Interface substitutions in a minibinder against a putative Se/S carrier protein-like domain-containing protein from Eubacteriales

Target sequence: MLYLMTFSSHFDAIFANRTLKSAGLDVRLMPVPRAVSASCGTCVCFPMKEGARPPEALWRRLVWERLYSQCDGVWTELARGPSRGGPC

Starting binder, 92 residues: SEERRREMFRYIREFREEARRRARRAESAPGLSKGDKRRFVRMSNARMESYARQFEEIVRRSDDLEEWDDVYGLMVGHIEQLDEAVEAVLNA

The two are predicted to dock like this:
């Protein structure tokens, strides 16, 4: 299963890339794909074994915006970091 | 090293120049109002300038070549994504 975690700053994204790689994950650092969001930003993308889940304690060390998983080419939002939600 | 760091700052300067050049192509979009074209260019330039400042700070405070490679790859990716956005606007 492929996971994608988004960030509002490149500082946070690069820190996450290094942190997740140190934990043994095969991480790719890249701009957020248009299929995930039409806006902008940076993300890390990493595969997990079937049935495996990223450790929540590891995510708590990171500053992130949203988490997605991909199944059959479709991205589904799983979670959000702290949000200031706009009027919409 | 200092030589690699100077090279990275050169890449960031080129990133700024490329971003501005690519965004300006949207001014030729036949399907957008002059206001919409101007907004697209301003928003793109502001975003890419913000990115460039972040990249400079990372290169300035870190000696980690893997982080510098990350910065380079991100610059390439953002320019490619900008190209896609500009092409969409030109074809609108």
């Amino acid at each position: 299963m492929l996971y994608l975690m988004t960030f509002s700053s490149h500082f946070d994204a690069i820190f996450a890339n290094r942190t997740l790689k140190s934990a043994g994950l095969d991480v790719r650092l890249m701009p957020v794909p248009r299929a995930v969001s039409a806006s902008c930003g940076t993300c890390v993308c990493f595969p997990m074994k079937e049935g495996a889940r990223p450790p929540e304690a590891l995510w708590r060390r990171l500053v992130w915006e949203r988490l997605y998983s991909q199944c059959d080419g479709v991205w589904t939002e799983l979670a959000r970091g702290p949000s200031r939600g706009g009027p919409c | 090293s200092e030589e690699r760091r100077r090279e990275m700052f050169r890449y960031i300067r080129e990133f700024r120049e490329e971003a501005r050049r690519r965004a300006r192509r949207a001014e030729s979009a036949p399907g957008l109002s002059k206001g919409d074209k101007r907004r697209f260019v301003r928003m793109s330039n502001a975003r890419m300038e913000s990115y460039a400042r972040q990249f400079e700070e990372i290169v300035r405070r870190s000696d980690d070549l893997e982080e510098w490679d990350d910065v380079y790859g991100l610059m390439v990716g953002h320019i490619e994504q900008l190209d896609e956005a500009v092409e969409a606007v030109l074809n609108a």

The site combines a helical face of the target (His10, Phe11, Ile14, Asn17, Arg18) with an adjoining patch made of Leu29 to Arg34 and Cys40 to Thr42. On binder helix 2, Tyr51, Gln54, Phe55 and Ile58 gather around target His10, while Glu57 and Arg61 lie against Phe11. On binder helix 3, Asp70, Leu74 and His78 span the target's helix and strands. Binder Asp64, Glu66 and Glu67 form salt bridges with target Arg18.

All structures and effects described here are predictions from a structural model, plausible but not verified by experiment. Each design is made from, and compared with, the current lead, which is initially the starting binder.

Design 1. L74N+H78A is a far poorer predicted binder. In the lead, Leu74 sits among target His10, Leu29, Met30 and Thr42, and His78 hydrogen-bonds to His10 and rests on Pro31. The variant cannot be placed reliably. A polar amide in a largely nonpolar patch and the loss of the imidazole could both contribute.

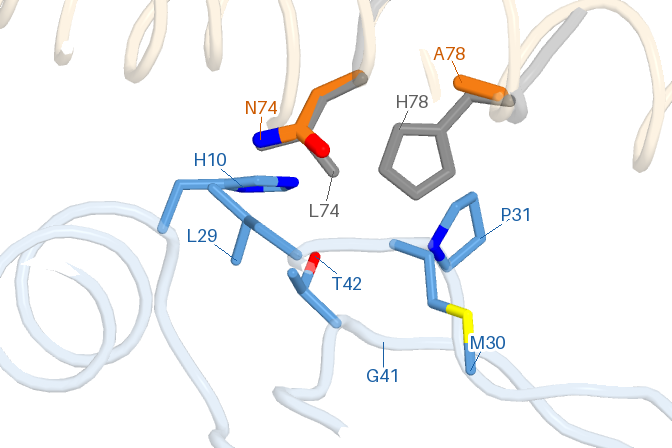
L74N+H78A laid onto the lead's pose, with old side chains in gray, new ones in orange, and target residues including His10, Leu29 and Pro31 in blue. These views use one predicted model apiece and draw its polar contacts as dashes; the description keeps to bonds found in a majority of the models.

Design 2. D64W+L74I is predicted to be neutral and is not carried forward. In the binder loop, Trp64 lies against target Arg18 in place of the salt bridge. Ile74 keeps target His10, Met30 and Thr42 and trades Leu29 for Pro31. Binder His78 gains a hydrogen bond to Thr42, while Glu57 leaves Phe11. Position 64 appears not to need its charge, and position 74 seems to accept a similar aliphatic residue, although opposing effects could cancel.

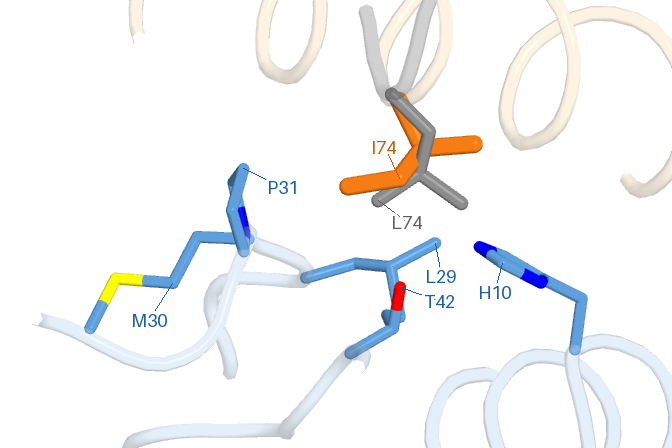
L74I with target His10, Leu29, Met30, Pro31 and Thr42.

Design 3. With E66K+D70I, predicted affinity is much lower. Glu66 normally pairs with target Arg18, and Asp70 hydrogen-bonds to Asn17 while touching Ile14 and Leu29. No dependable binding mode emerges, perhaps because two acids near the arginine disappear and a like charge arrives.

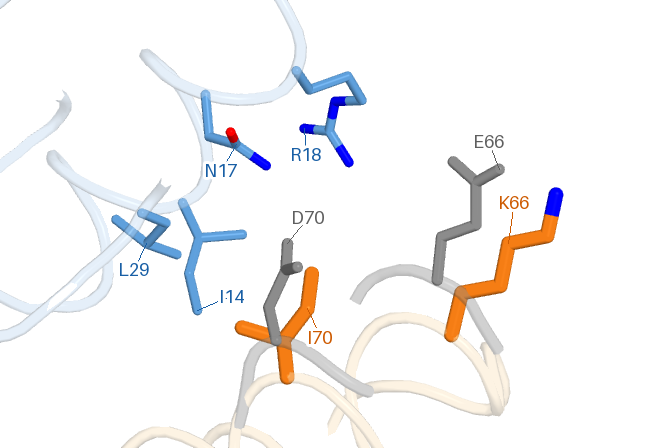
E66K+D70I with target Ile14, Asn17, Arg18 and Leu29.

Design 4. Q54V+Q81I comes out far behind in the prediction. The lead's Gln54 hydrogen-bonds to both the backbone and side chain of target His10, and Gln81 to the backbone of Val32. Neither aliphatic side chain can form these bonds, which may be why the modelled complex becomes uncertain.

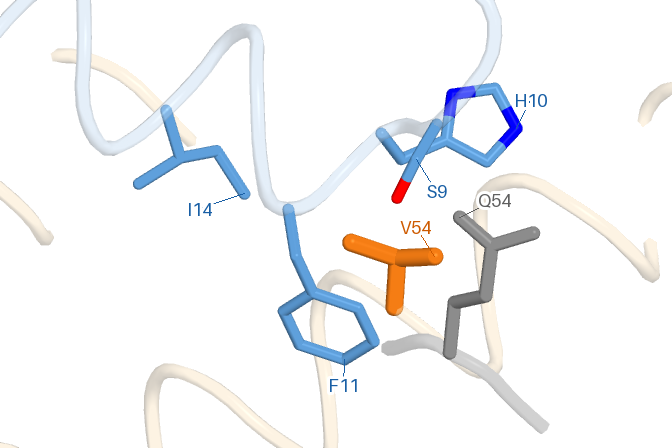
Q54V with target Ser9, His10, Phe11 and Ile14.

Design 5. F55L+E67W is predicted to bind worse. It removes the Phe55 ring from beside target His10 and puts an indole where Glu67 touches Ile14 and pairs with Arg18. The new contacts are unresolved, so looser packing at 55 and crowding at 67 both remain possible.

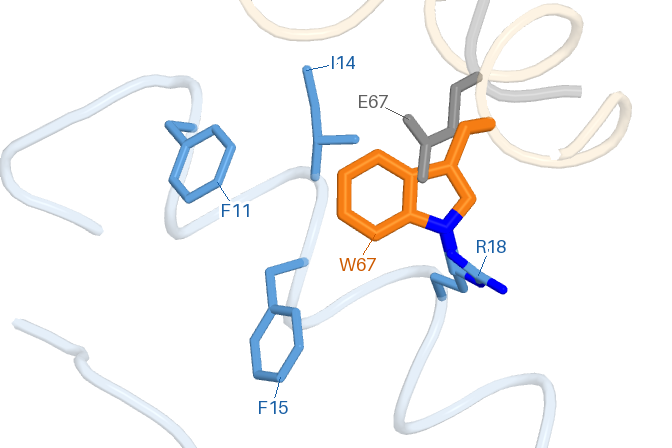
E67W with target Phe11, Ile14, Phe15 and Arg18.

Design 6. R61P+L74Y is predicted to be strongly deleterious. Arg61 lies against target Phe11 in the lead, and a proline there may distort the end of helix 2. Tyrosine may also be too large for the space Leu74 fills between target His10 and the strands. The model settles on no clear arrangement.

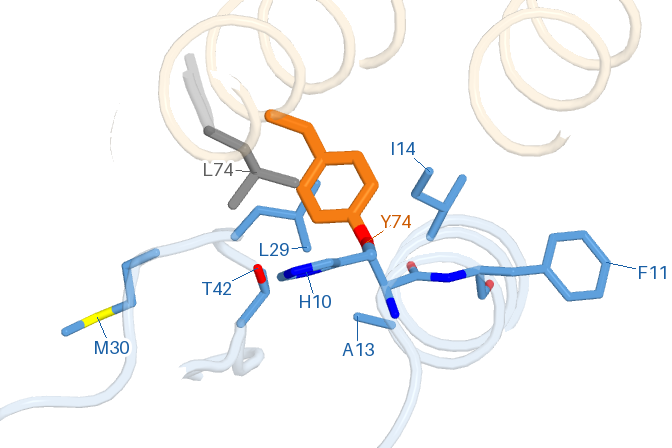
L74Y among target residues including His10, Ile14, Leu29 and Thr42.

Design 7. Q54T+F55N is a poorer predicted binder. Both original residues contact target His10, and the variant's position on the target is uncertain. Threonine is polar but probably too short to reproduce the glutamine's hydrogen bonds, while asparagine offers little of the phenylalanine's nonpolar surface.

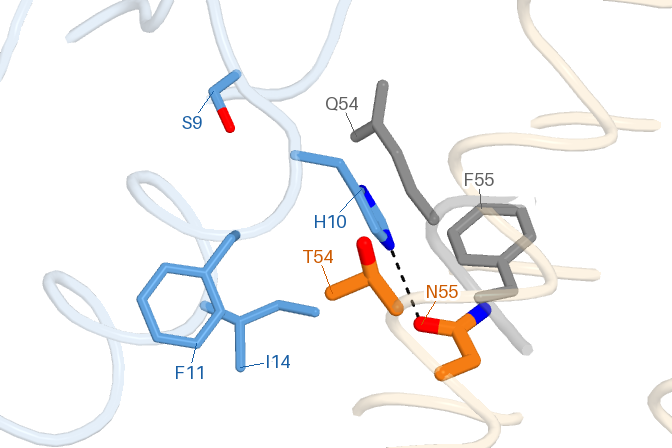
Q54T+F55N with target Ser9, His10, Phe11 and Ile14.

Design 8. For F55L+R61W, predicted affinity is far lower. The substitutions alter helix 2 where Phe55 meets target His10 and Arg61 meets Phe11, and no trustworthy complex results. Sharing F55L with design 5 casts suspicion on the lost ring, but each time it accompanies a bulky tryptophan that could itself be responsible.

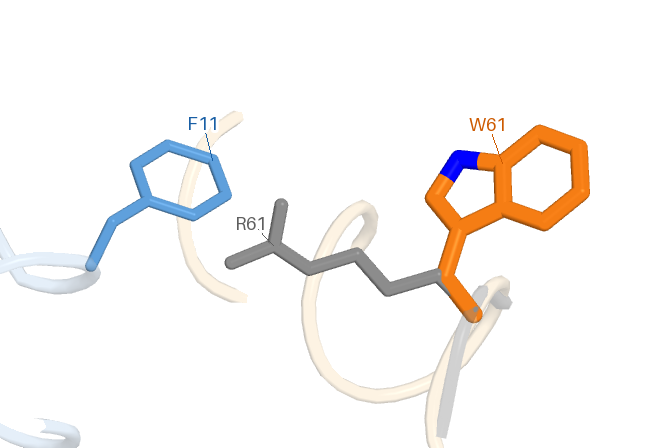
R61W laid onto the lead's pose, with target Phe11.

Design 9. Q54W+D70W is predicted to bind much worse. Gln54 and Asp70 hydrogen-bond to target His10 and Asn17, respectively, at separate points along one helix. Large indoles are unlikely to preserve either geometry and may hold the surfaces apart, though the variant is placed too uncertainly to show this.

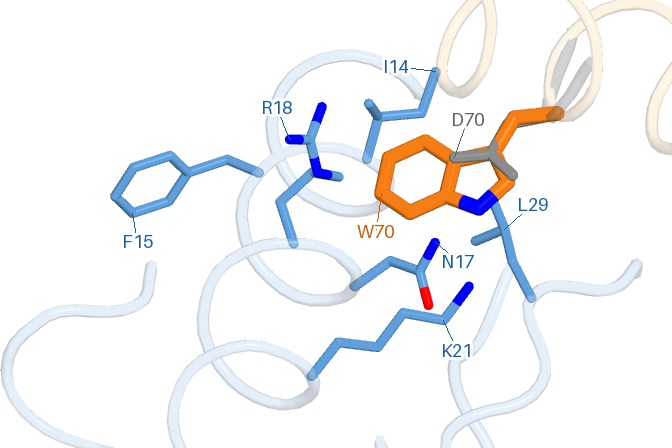
D70W laid onto the lead's pose, near target Ile14, Asn17, Arg18 and Leu29.

Design 10. Q54I+R61F falls far behind the lead in the prediction. A phenylalanine at 61 could in principle stack with target Phe11, which Arg61 contacts, but there is no well-defined complex to support that. Isoleucine at 54 again removes the amide that bonds to target His10, a plausible cost.

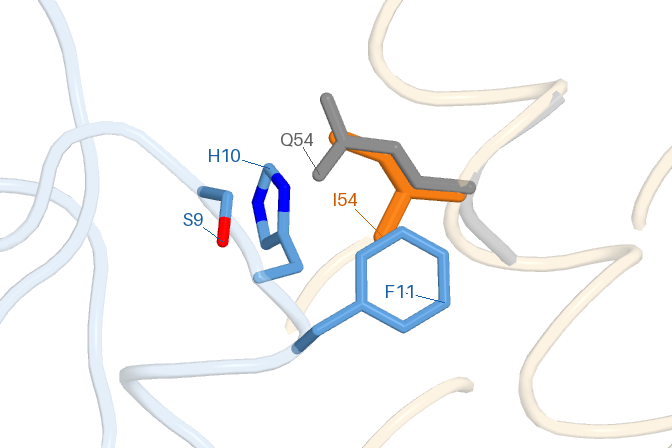
Q54I laid onto the lead's pose, with target Ser9, His10 and Phe11.

Design 11. E67D+H78Y is predicted to be deleterious. Aspartate keeps the charge that Glu67 presents to target Arg18 but offers less hydrocarbon to Ile14. Tyrosine keeps a ring at 78 but probably cannot copy the histidine's hydrogen bond to target His10. Without a reliable model of the complex, neither explanation is established.

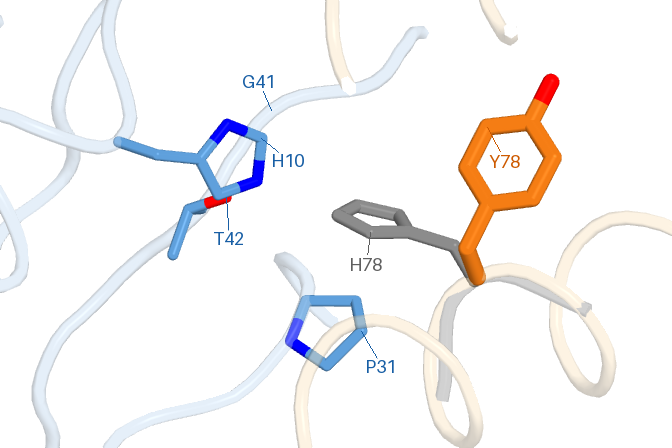
H78Y laid onto the lead's pose, with target His10, Pro31, Gly41 and Thr42.

Design 12. D70E+Q81E is a much poorer predicted binder. An extra methylene at 70 may misalign the carboxylate that bonds to target Asn17, and glutamate at 81 cannot donate a hydrogen bond to the Val32 backbone as glutamine can. The binding mode is undetermined, and the old contacts only partly explain so large an effect from such mild changes.

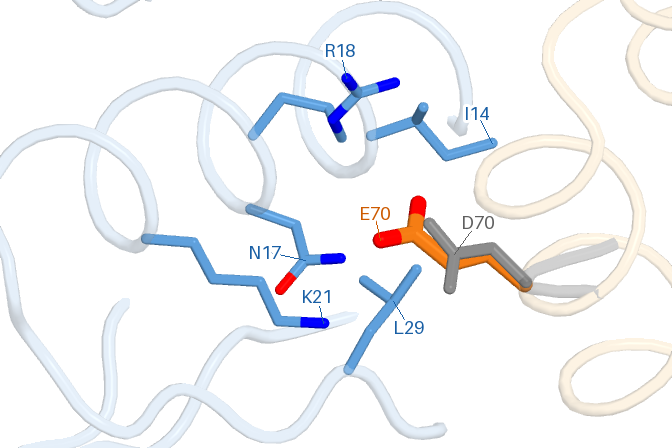
D70E laid onto the lead's pose, near target Ile14, Asn17, Arg18 and Lys21.

Design 13. With Q54V+D64E, predicted affinity is far lower. Position 64 keeps the charge that pairs with target Arg18, whereas position 54 loses its means of bonding to His10, and the binder finds no secure placement. Since design 2 tolerates even tryptophan at 64, Q54V is the likelier cause, although it is not tested alone.

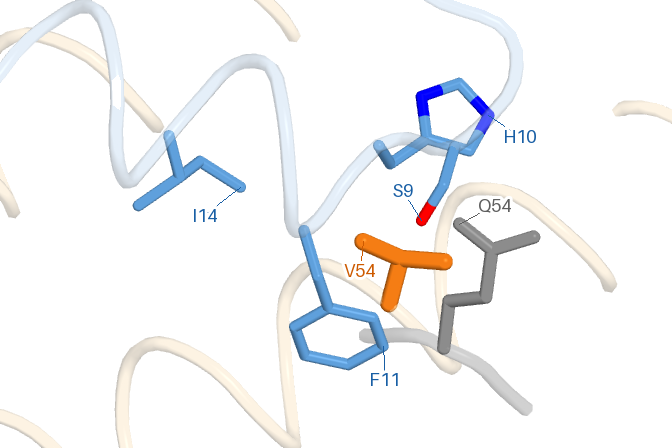
Q54V beside target Ser9, His10, Phe11 and Ile14.

Design 14. Y51Q+L74S is predicted to bind far worse. In the lead, Tyr51 leans on target His10 and hydrogen-bonds to the Gly41 backbone, while Leu74 covers His10 and the neighbouring strands. Smaller polar residues presumably strip nonpolar packing from the middle of the interface; their own contacts cannot be assigned.

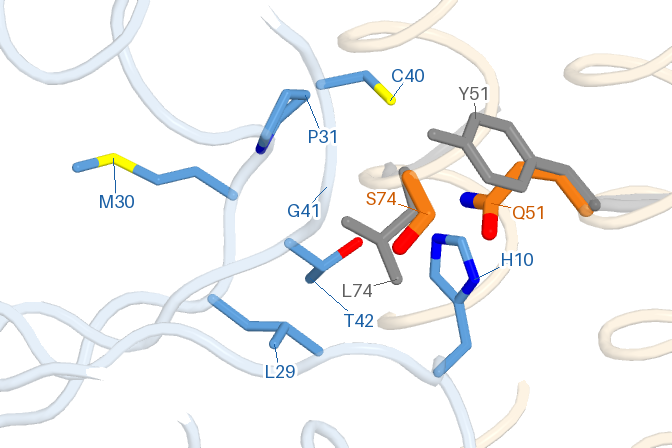
Y51Q+L74S laid onto the lead's pose, near target His10, Leu29, Gly41 and Thr42.

Design 15. Q81D+A85G is a better predicted binder and becomes the current lead. Position 81 gives up its hydrogen bond to target Val32. Instead, Asp81 rests on Pro31 and engages Arg34 through a salt bridge and a backbone hydrogen bond. Gly85 only grazes Arg34, and binder His78 gains a hydrogen bond to Thr42. The new charge pair is a plausible source of the gain, but glycine may help make room for the arginine, and the two substitutions are not separated.

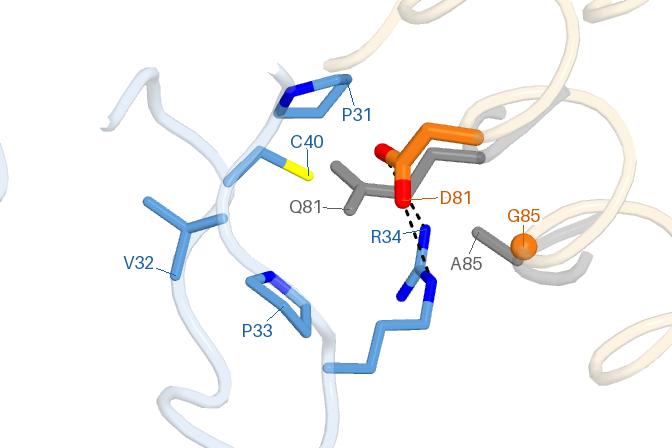
Q81D+A85G with target Pro31, Val32, Pro33, Arg34 and Cys40.

Design 16. R47F+D70L comes out behind the new lead in the prediction. Phe47 does not keep the contact that Arg47 makes with target Cys40. Leu70 loses the Asn17 hydrogen bond but reaches beyond Ile14 and Leu29 to Met30, Pro31 and Thr42. The binder shifts: its Glu66 picks up target Asn17 and Lys21, while Tyr51 leaves His10 and Gln54 loses its hydrogen bonds to that residue. The added contacts apparently do not make up for those lost.

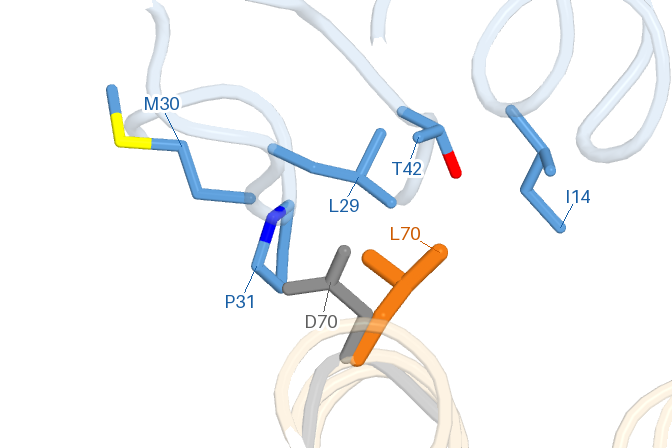
D70L with the earlier binder laid onto the new pose, near target Ile14, Leu29, Met30, Pro31 and Thr42.

Design 17. I58Y+D70P is predicted to be highly deleterious. Ile58 fits against target His10 and Phe11, where tyrosine may be too bulky. Proline at 70 removes the partner of target Asn17 and is likely to disturb binder helix 3. The variant yields no convincing complex.

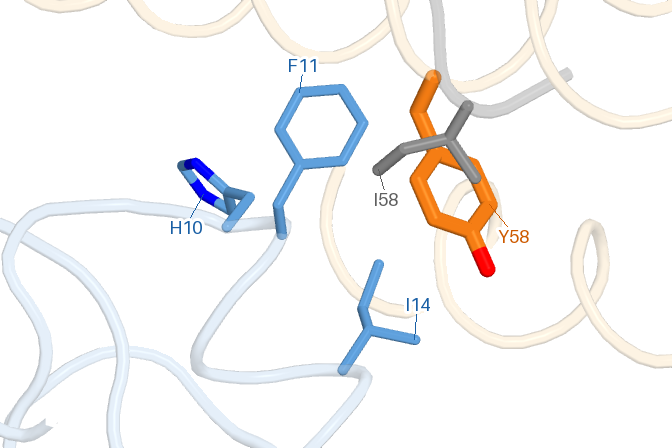
I58Y with target His10, Phe11 and Ile14.

Design 18. With E67V+E80A, predicted affinity is higher, and both substitutions are carried forward. Val67 stays on target Ile14 but gives up the salt bridge to Arg18. Binder Asp64 also releases that arginine, and Asp70 now pairs with it. Position 80 has no persistent target contact before or after. Valine may suit the nonpolar Ile14 better, and removing either glutamate may ease repulsion along the acidic helix 3, so the gain cannot be assigned to one substitution.

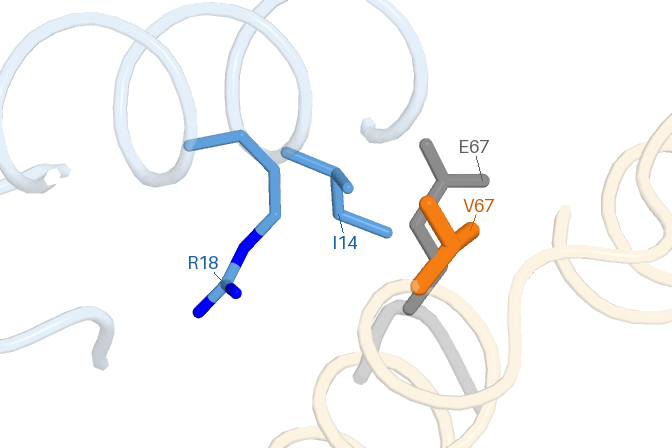
E67V with target Ile14 and Arg18.

The best design overall is design 18, which carries E67V+E80A+Q81D+A85G. It is predicted to bind far better than the starting binder, and its interface is modelled with confidence.

Final sequence: SEERRREMFRYIREFREEARRRARRAESAPGLSKGDKRRFVRMSNARMESYARQFEEIVRRSDDLEVWDDVYGLMVGHIADLDEGVEAVLNA

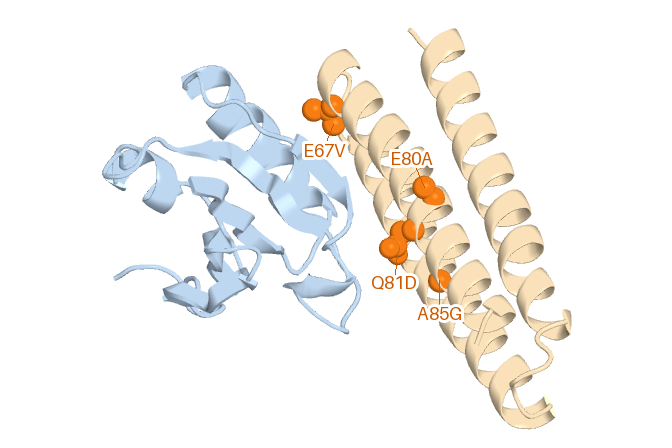
The whole final complex, with the target in pale blue, the binder in pale orange and side chains that differ from the start as orange spheres.

The predictions favor a binder that encloses target His10, although every design changes two residues and preferences at single positions are therefore inferred. On the binder, Gln54 and His78 supply the hydrogen bonds, Tyr51 and Phe55 the aromatic surface, and Ile58 with leucine or isoleucine at 74 the aliphatic packing. Binder Arg47 and Arg61 flank this core, against target Cys40 and Phe11.

Around the core, the predictions favor acids facing the target's arginines: binder Glu66 and Asp70 at Arg18, with Asp70 also bonding to Asn17, and binder Asp81 and Glu84 at Arg34. Not every acid is needed, since position 64 appears permissive and a small hydrophobic residue at 67 suits target Ile14. The predictions disfavor designs that replace Gln54, Asp70 or His78, put a small polar or large aromatic residue at 74, or introduce proline or bulkier rings on the contacting faces of the helices.